The target was the phosphohistidine phosphatase SixA from Acidobacteriota.

Target sequence: MRAVRIHLLRHAEAEEASETGRDADRRLTDAGRKRTREMARALAALEPALSAVLVSPLVRSRQTAEPVAEACGFTGEVAETRALLPGADPEEVLEELARLGAESCLLVGHMPHLGRLLGRLLAGRRTTLEVPMKKAALALLETGRDPRTAAAELRLYLTPRALSKLR

Starting binder sequence: MYAVFYSDPEGKVPLPQLIVDEDGKILDEEPLLMKNAFEEFEKFLKEQGITLEEFVKNPEKYEDKINKSGKFSIKVNRIR

Backbone model:
């Protein structure tokens, strides 16, 4: 039975305001786009095939997810879900993953949600652990077929700083 | 490349991470939760008679000794 691979990616640096004035419309900065391309190349080297990509509906998350998915050769839908919004309950996205049955997934979202989700995956349902994920950082986890009940292992936490030192 | 996760063995999730390339170059020593976690780990290695230079060149070699120490727990993940 193969382990399920979950890649948690926090959106890259975004502008402090949007042209519309709405937070949801804040776009990545030039620096954020550069970091996104660097992470896309790194993930493509690490993950030969993604079977699902979920993203929050916020513009900065989609702008992070799409180049990464493309670099990995993913041809499916980069699917929006409100379960990846900053305030979402971590159990909601885990339920979505269980229903999808994906063996290798990319989830692009925000703090504090991603930090709570990572803590939940590592330490269980009753934890208060929140992992302080950096912007554009990637956490690679392996877990059982049902991410809601299986213990997850953190395999790698990759940051832009580490990427700047790779060739 | 190796991702080395280390922690106090007292039932804690091993979140502090050291990333090392195949030549022993430290790429990242970001503590996720513990202030001074890398400094404490380095001190522990010294107490075990292991220099940091020796450890980073081949972390897998020391995994069993460190885990048997009862003072730190590590997991060494080889990442291609």
């Amino acid at each position: 039975m193969r382990a399920v691979r979950i890649h948690l990616l926090r959106h890259a640096e975004a502008e402090e305001a949007s042209e519309t004035g709405r937070d949801a419309d804040r776009r990545l900065t030039d620096a954020g786009r550069k970091r996104t391309r660097e992470m896309a190349r790194a993930l493509a080297a690490l993950e030969p095939a993604l079977s699902a990509v979920l993203v929050s509906p916020l513009v900065r998350s989609r702008q992070t997810a799409e180049p990464v998915a493309e670099a990995c050769g993913f041809t499916g839908e980069v699917a929006e879900t409100r379960a990846l919004l900053p305030g979402a309950d971590p159990e909601e996205v885990l339920e979505e993953l269980a229903r999808l049955g994906a063996e290798s997934c990319l989830l692009v979202g925000h703090m504090p949600h991603l930090g709570r989700l990572l803590g939940r995956l590592l330490a269980g349902r009753r934890t208060t652990l929140e992992v302080p994920m950096k912007k554009a950082a990637l956490a690679l986890l392996e877990t059982g077929r049902d991410p809601r009940t299986a213990a997850a292992e953190l395999r790698l936490y990759l940051t832009p700083r580490a990427l700047s030192k790779l060739r | 490349m190796y991702a080395v996760f280390y922690s106090d063995p007292e039932g804690k999730v091993p979140l502090p991470q050291l990333i090392v390339d195949e030549d022993g170059k430290i790429l990242d020593e970001e503590p996720l939760l513990m202030k001074n976690a890398f400094e404490e780990f380095e001190k522990f290695l010294k107490e075990q008679g292991i220099t940091l230079e020796e450890f980073v060149k081949n972390p897998e070699k020391y995994e069993d000794k460190i885990n048997k120490s009862g003072k730190f727990s590590i997991k060494v993940n080889r990442i291609r």

All structures and binding outcomes here were computed, and none was measured.

When N77V was applied to the starting binder, predicted binding dropped sharply. N77, on the binder's fourth strand, had lain against target R155 and hydrogen-bonded to it, including to its backbone. Valine has no side-chain donor or acceptor, and the mutant could not be placed reliably on the target. The asparagine's polar contacts probably helped align the binder with the target strand, and N77 stayed.

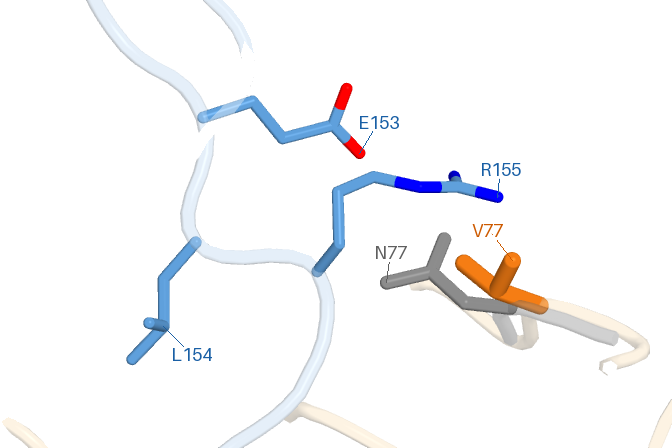
N77V overlaid on the earlier pose near target E153, L154 and R155, with the old side chain gray, the new one orange and target residues blue. The close-ups each come from a single predicted structure, whose polar contacts are dashed; the text follows the consensus of the predictions, so the two can differ.

Per the model, F5I, Q17A and D28S together greatly impaired recognition of the target. On the binder's first three strands, F5 had covered target L154, R155 and L156, Q17 had touched Y157 and hydrogen-bonded to its backbone, and D28 had bonded to T159 beside A162. Every replacement was smaller, and no dependable binding mode emerged. The mutant was dropped, with no way to assign the loss to one edit.

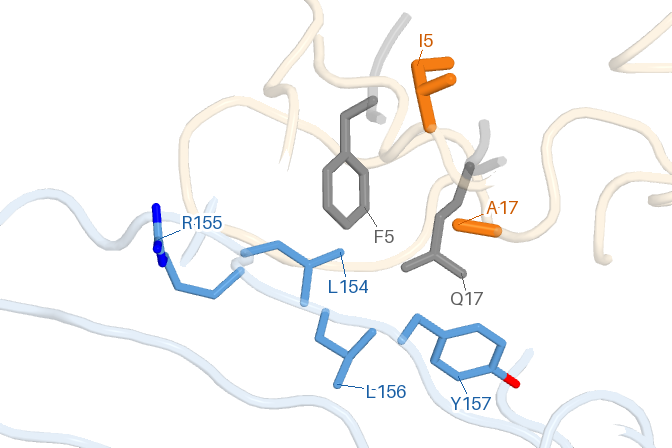
F5I and Q17A overlaid on the earlier pose, with target L154, R155, L156 and Y157.

The binder with L27S was predicted to underperform the working design by a wide margin. L27, on the third strand, had rested against target K165 and L166. A small, polar serine is a poor partner for a leucine or the hydrocarbon stem of a lysine, which may explain why the mutant's position on the target was uncertain. Leucine was retained.

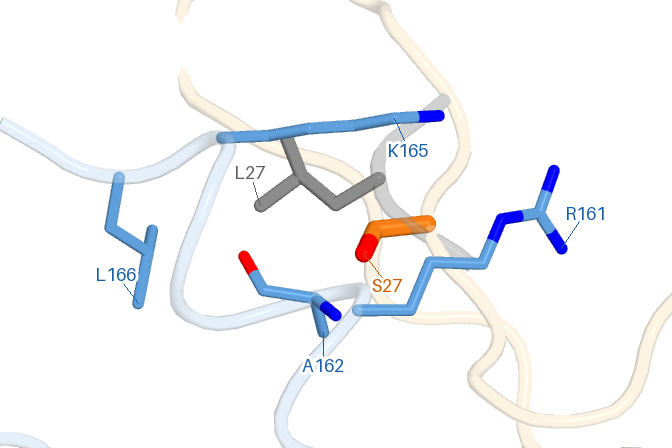
L27S overlaid on the earlier pose, with target R161, A162, K165 and L166.

R80M was evaluated next, and the computed call was favorable. At the binder's C terminus, arginine and methionine alike only grazed target L46. The new contacts lay elsewhere: binder I79 reached L46, V13 met L129, and K25 hydrogen-bonded to the backbone of K165. An uncharged side chain may have let this end settle nearer the nonpolar spot on the target helix. The mutant became the working design.

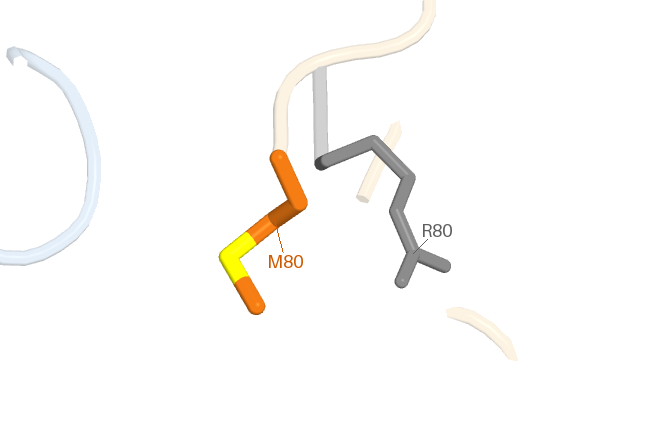
R80M, with no target residue near enough to be drawn.

The modelled grip of the A3I mutant loosened greatly. Isoleucine touched target L156 from the first strand just as alanine had, but binder F5 and I19 both lost contact with that leucine, and the salt bridge from binder E29 to target R161 disappeared. Binder L27 gained a backbone hydrogen bond to K165. The bulkier, branched side chain may have crowded its neighbors off L156, and the edit was discarded.

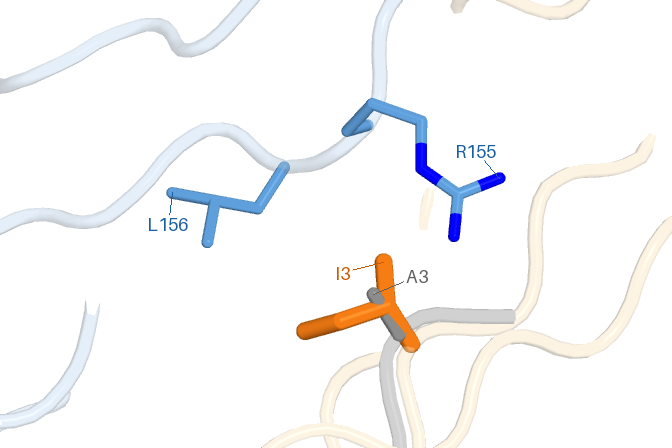
A3I with target R155 and L156.

With I19P applied, predicted binding fell steeply. I19 had packed against target L156 and L158 from the binder's second strand. Proline lacks a backbone NH and fits poorly within a sheet, so it probably distorted the strand as well as removing that packing. The model found no trustworthy placement for the mutant, and isoleucine remained.

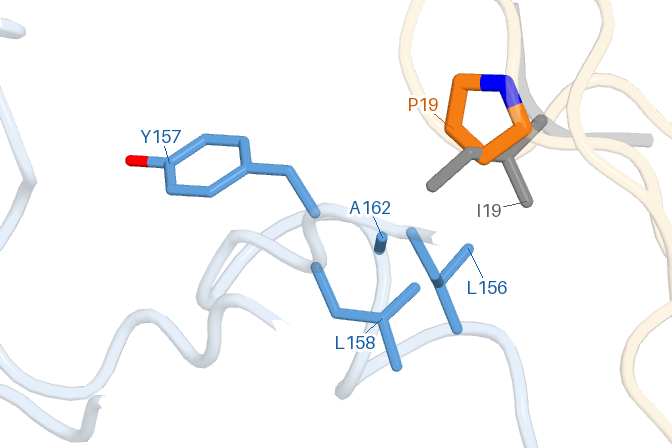
I19P with target L156, Y157, L158 and A162.

According to the model, F5L, E29L and L33V together severely weakened recognition. Leucine at position 5 kept target L154 and R155 but missed L156, which binder A3 and I19 also let go. On the third strand, L29 found no lasting partner to replace the glutamate's salt bridge with R161. In the following loop, V33 touched L129 and V131 instead of P132. Thinner coverage of L156 was a plausible cause, though no edit was isolated and none was kept.

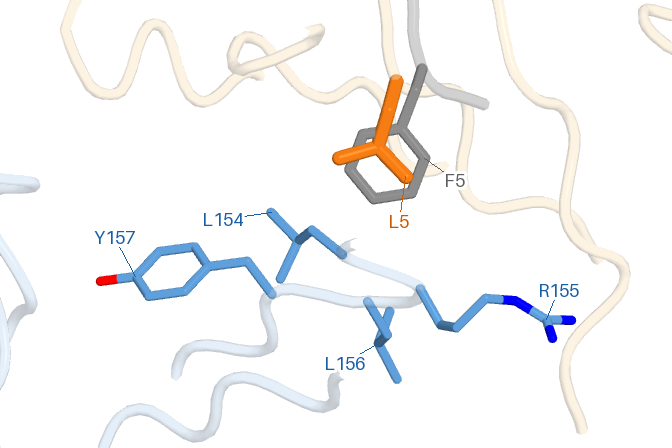
F5L with target L154, R155, L156 and Y157.

The binder with I19L, L33V and M80F was predicted to outbind the working design. F80 packed against target A45 and L46, where methionine had only brushed L46. L19 made lighter contact with L156 and L158 than isoleucine had, and V33 merely skimmed L129 and P132. Binder L27 gained a backbone hydrogen bond to K165 but left A162, while the D28 bond to T159 and the E29 bridge to R161 were lost. The aromatic ring on a nonpolar helix surface was an appealing explanation, but the edits were not separated. All three entered the working design.

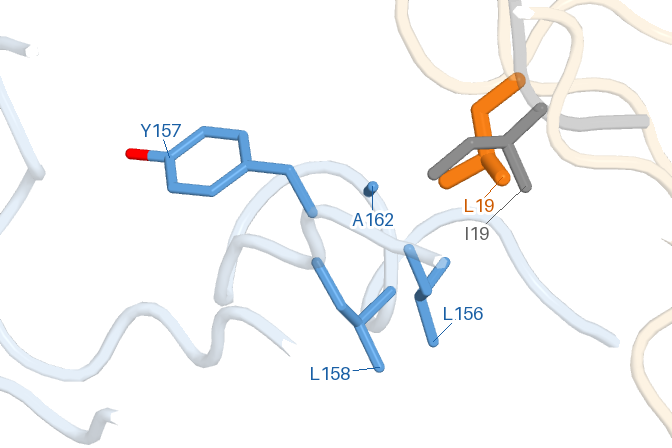
I19L with target L156, Y157, L158 and A162.

For Q17E, E22A and L32A together, the computed call was strongly unfavorable. Q17 had hydrogen-bonded to the backbone of target Y157, and glutamate, though similar in shape, lacks the amide's donor group. Binder loop residue L32 had lain across V131 and Y157, a reach alanine could hardly match, while E22, in another loop, had no persistent partner. Either change near Y157 could explain why the mutant had no reliable docked position. It was set aside.

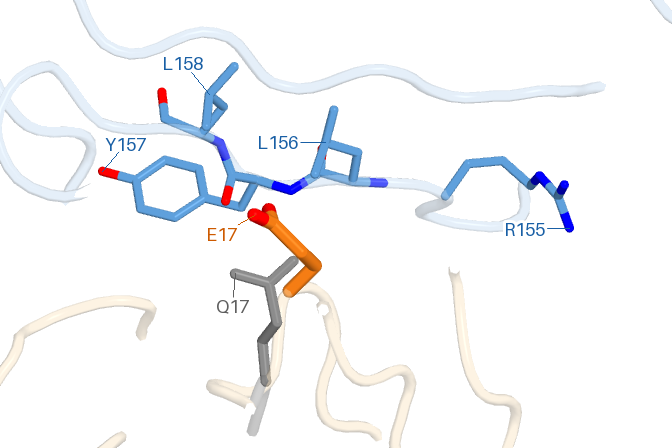
Q17E overlaid on the earlier pose, with target R155, L156, Y157 and L158.

The predicted grip of the E10D mutant neither tightened nor loosened appreciably. Neither acid made sustained contact with the target from this binder loop, and the edit shortened the side chain while preserving its charge. Binder L15 picked up target L129 without evident benefit, so the working design kept E10.

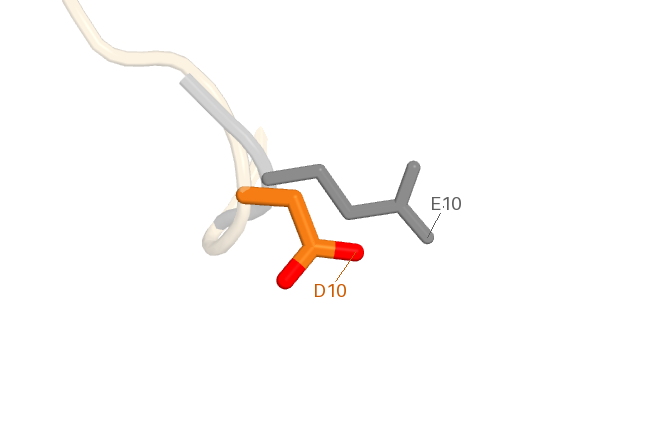
E10D, with no target residue within drawing range.

When Q17V was applied alone, predicted binding declined sharply. Valine generally suits a strand, but its short, nonpolar side chain could not reproduce glutamine's hydrogen bond to the backbone of target Y157. The model could not settle on a convincing complex, which suggested that Q17 was an anchor in its own right. Glutamine stayed.

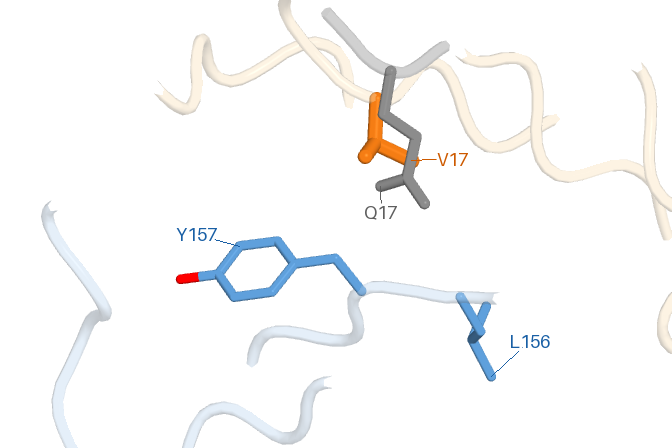
Q17V with target L156 and Y157.

Per the model, F5I, E22D and L27M together probably impaired recognition. Like the earlier leucine, I5 touched target L154 and R155 but not L156. M27 kept L166 while losing both packing and a backbone hydrogen bond to K165, and D22 remained unengaged. Binder E30 also lost its salt bridge to K134, although it gained contact with Y157. The result fitted a preference for phenylalanine at 5 and leucine at 27 without establishing either, and the edits were not adopted.

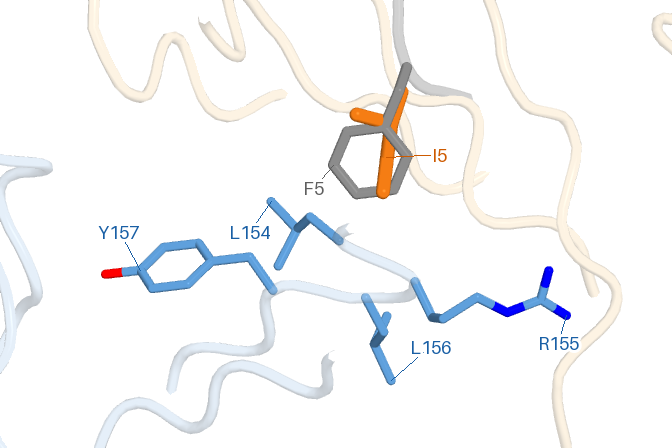
F5I with target L154, R155, L156 and Y157.

The binder with K35F was expected to fall far short of the working design. Neither side chain at this loop position held on to the target. Elsewhere, binder F80 lost target A45 and V13 gained L122, small shifts that did not explain so large a drop. Trading a charge for an aromatic ring may have disturbed the binder itself. K35 was retained.

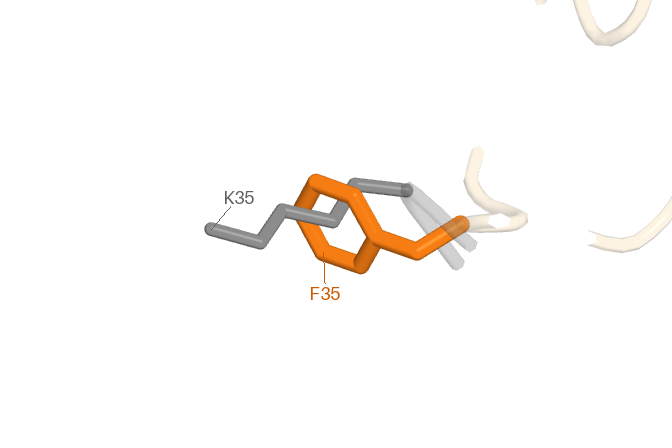
K35F, with no target residue close enough to show.

Q17L drew a strongly unfavorable call from the model. Leucine lost both the hydrogen bond and the packing that glutamine had made with target Y157. Binder P16 touched Y157 instead, while the L27 backbone bond to K165 and the E30 bridge to K134 vanished. Since leucine is close to glutamine in size and valine had also fared badly, the missing amide was the likeliest common cause. The edit was rejected.

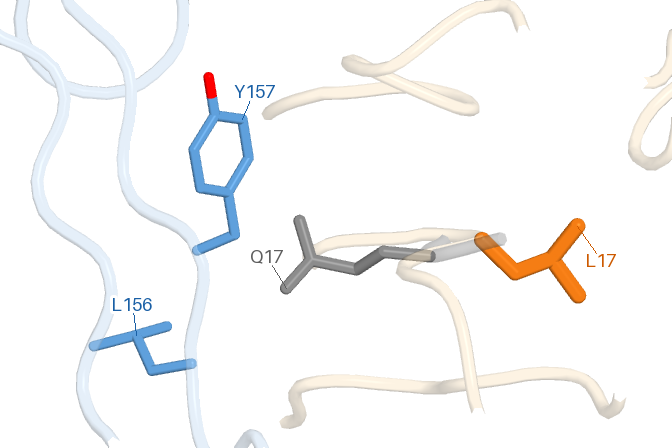
Q17L with target L156 and Y157.

The modelled grip of the P16G mutant tightened. Neither residue made steady target contact from the second strand, but nearby P14 now packed against target L122 and V131, and binder F5 reached Y157. The gain came despite the loss of A3's contact with L156 and of the hydrogen bonds from K25 and L27 to K165. Replacing rigid proline with flexible glycine may have let the preceding loop lie closer to the target. The edit was kept.

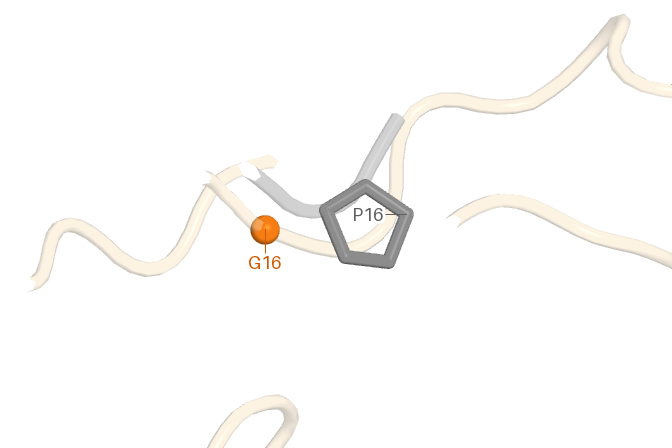
P16G, with no target residue near enough to appear.

That mutant was the best overall. It carried P16G, I19L, L33V and phenylalanine in place of R80, and was predicted to bind far better than the starting design, with a confidently modelled interface.

Final binder sequence: MYAVFYSDPEGKVPLGQLLVDEDGKILDEEPLVMKNAFEEFEKFLKEQGITLEEFVKNPEKYEDKINKSGKFSIKVNRIF

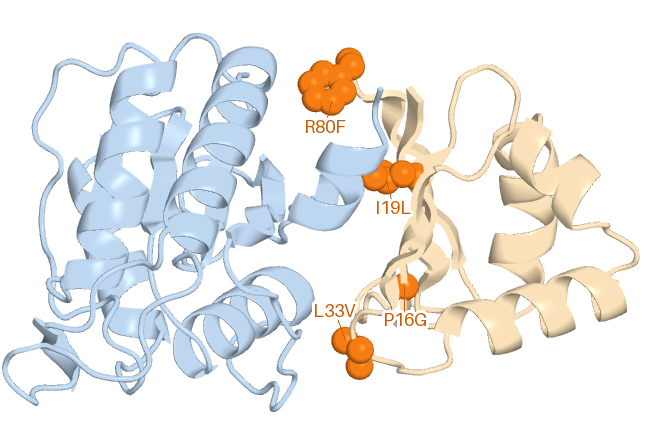
The final complex, with the target pale blue, the binder pale orange and side chains that differ from the start shown as orange spheres.

The predictions favored a binder that met the target strand from E153 to Y157 with both amides and nonpolar bulk. Binder Q17 bonded to the backbone of Y157 and N77 to that of R155, and every mutant that replaced either fared far worse. F5 spanned target L154 through Y157, with I79 on L156 and L32 on V131 and Y157. Mutants with an aliphatic residue at 5 all lost ground, though always alongside other edits.

Around this core, the model favored leucine at binder position 27 against target L166, a nonpolar residue at 80 near L46, and glycine over proline at 16, with V13, P14 and V33 covering the patch formed by target L122, L129 and V131. Complementary charges lined the final interface, with binder D28 and E30 facing target K134, R161 and K165, and binder K75 facing E153, but no edit tested these in isolation. The predictions argued against losing either amide, adding bulk at 3, and placing proline at 19, serine at 27 or phenylalanine at 35.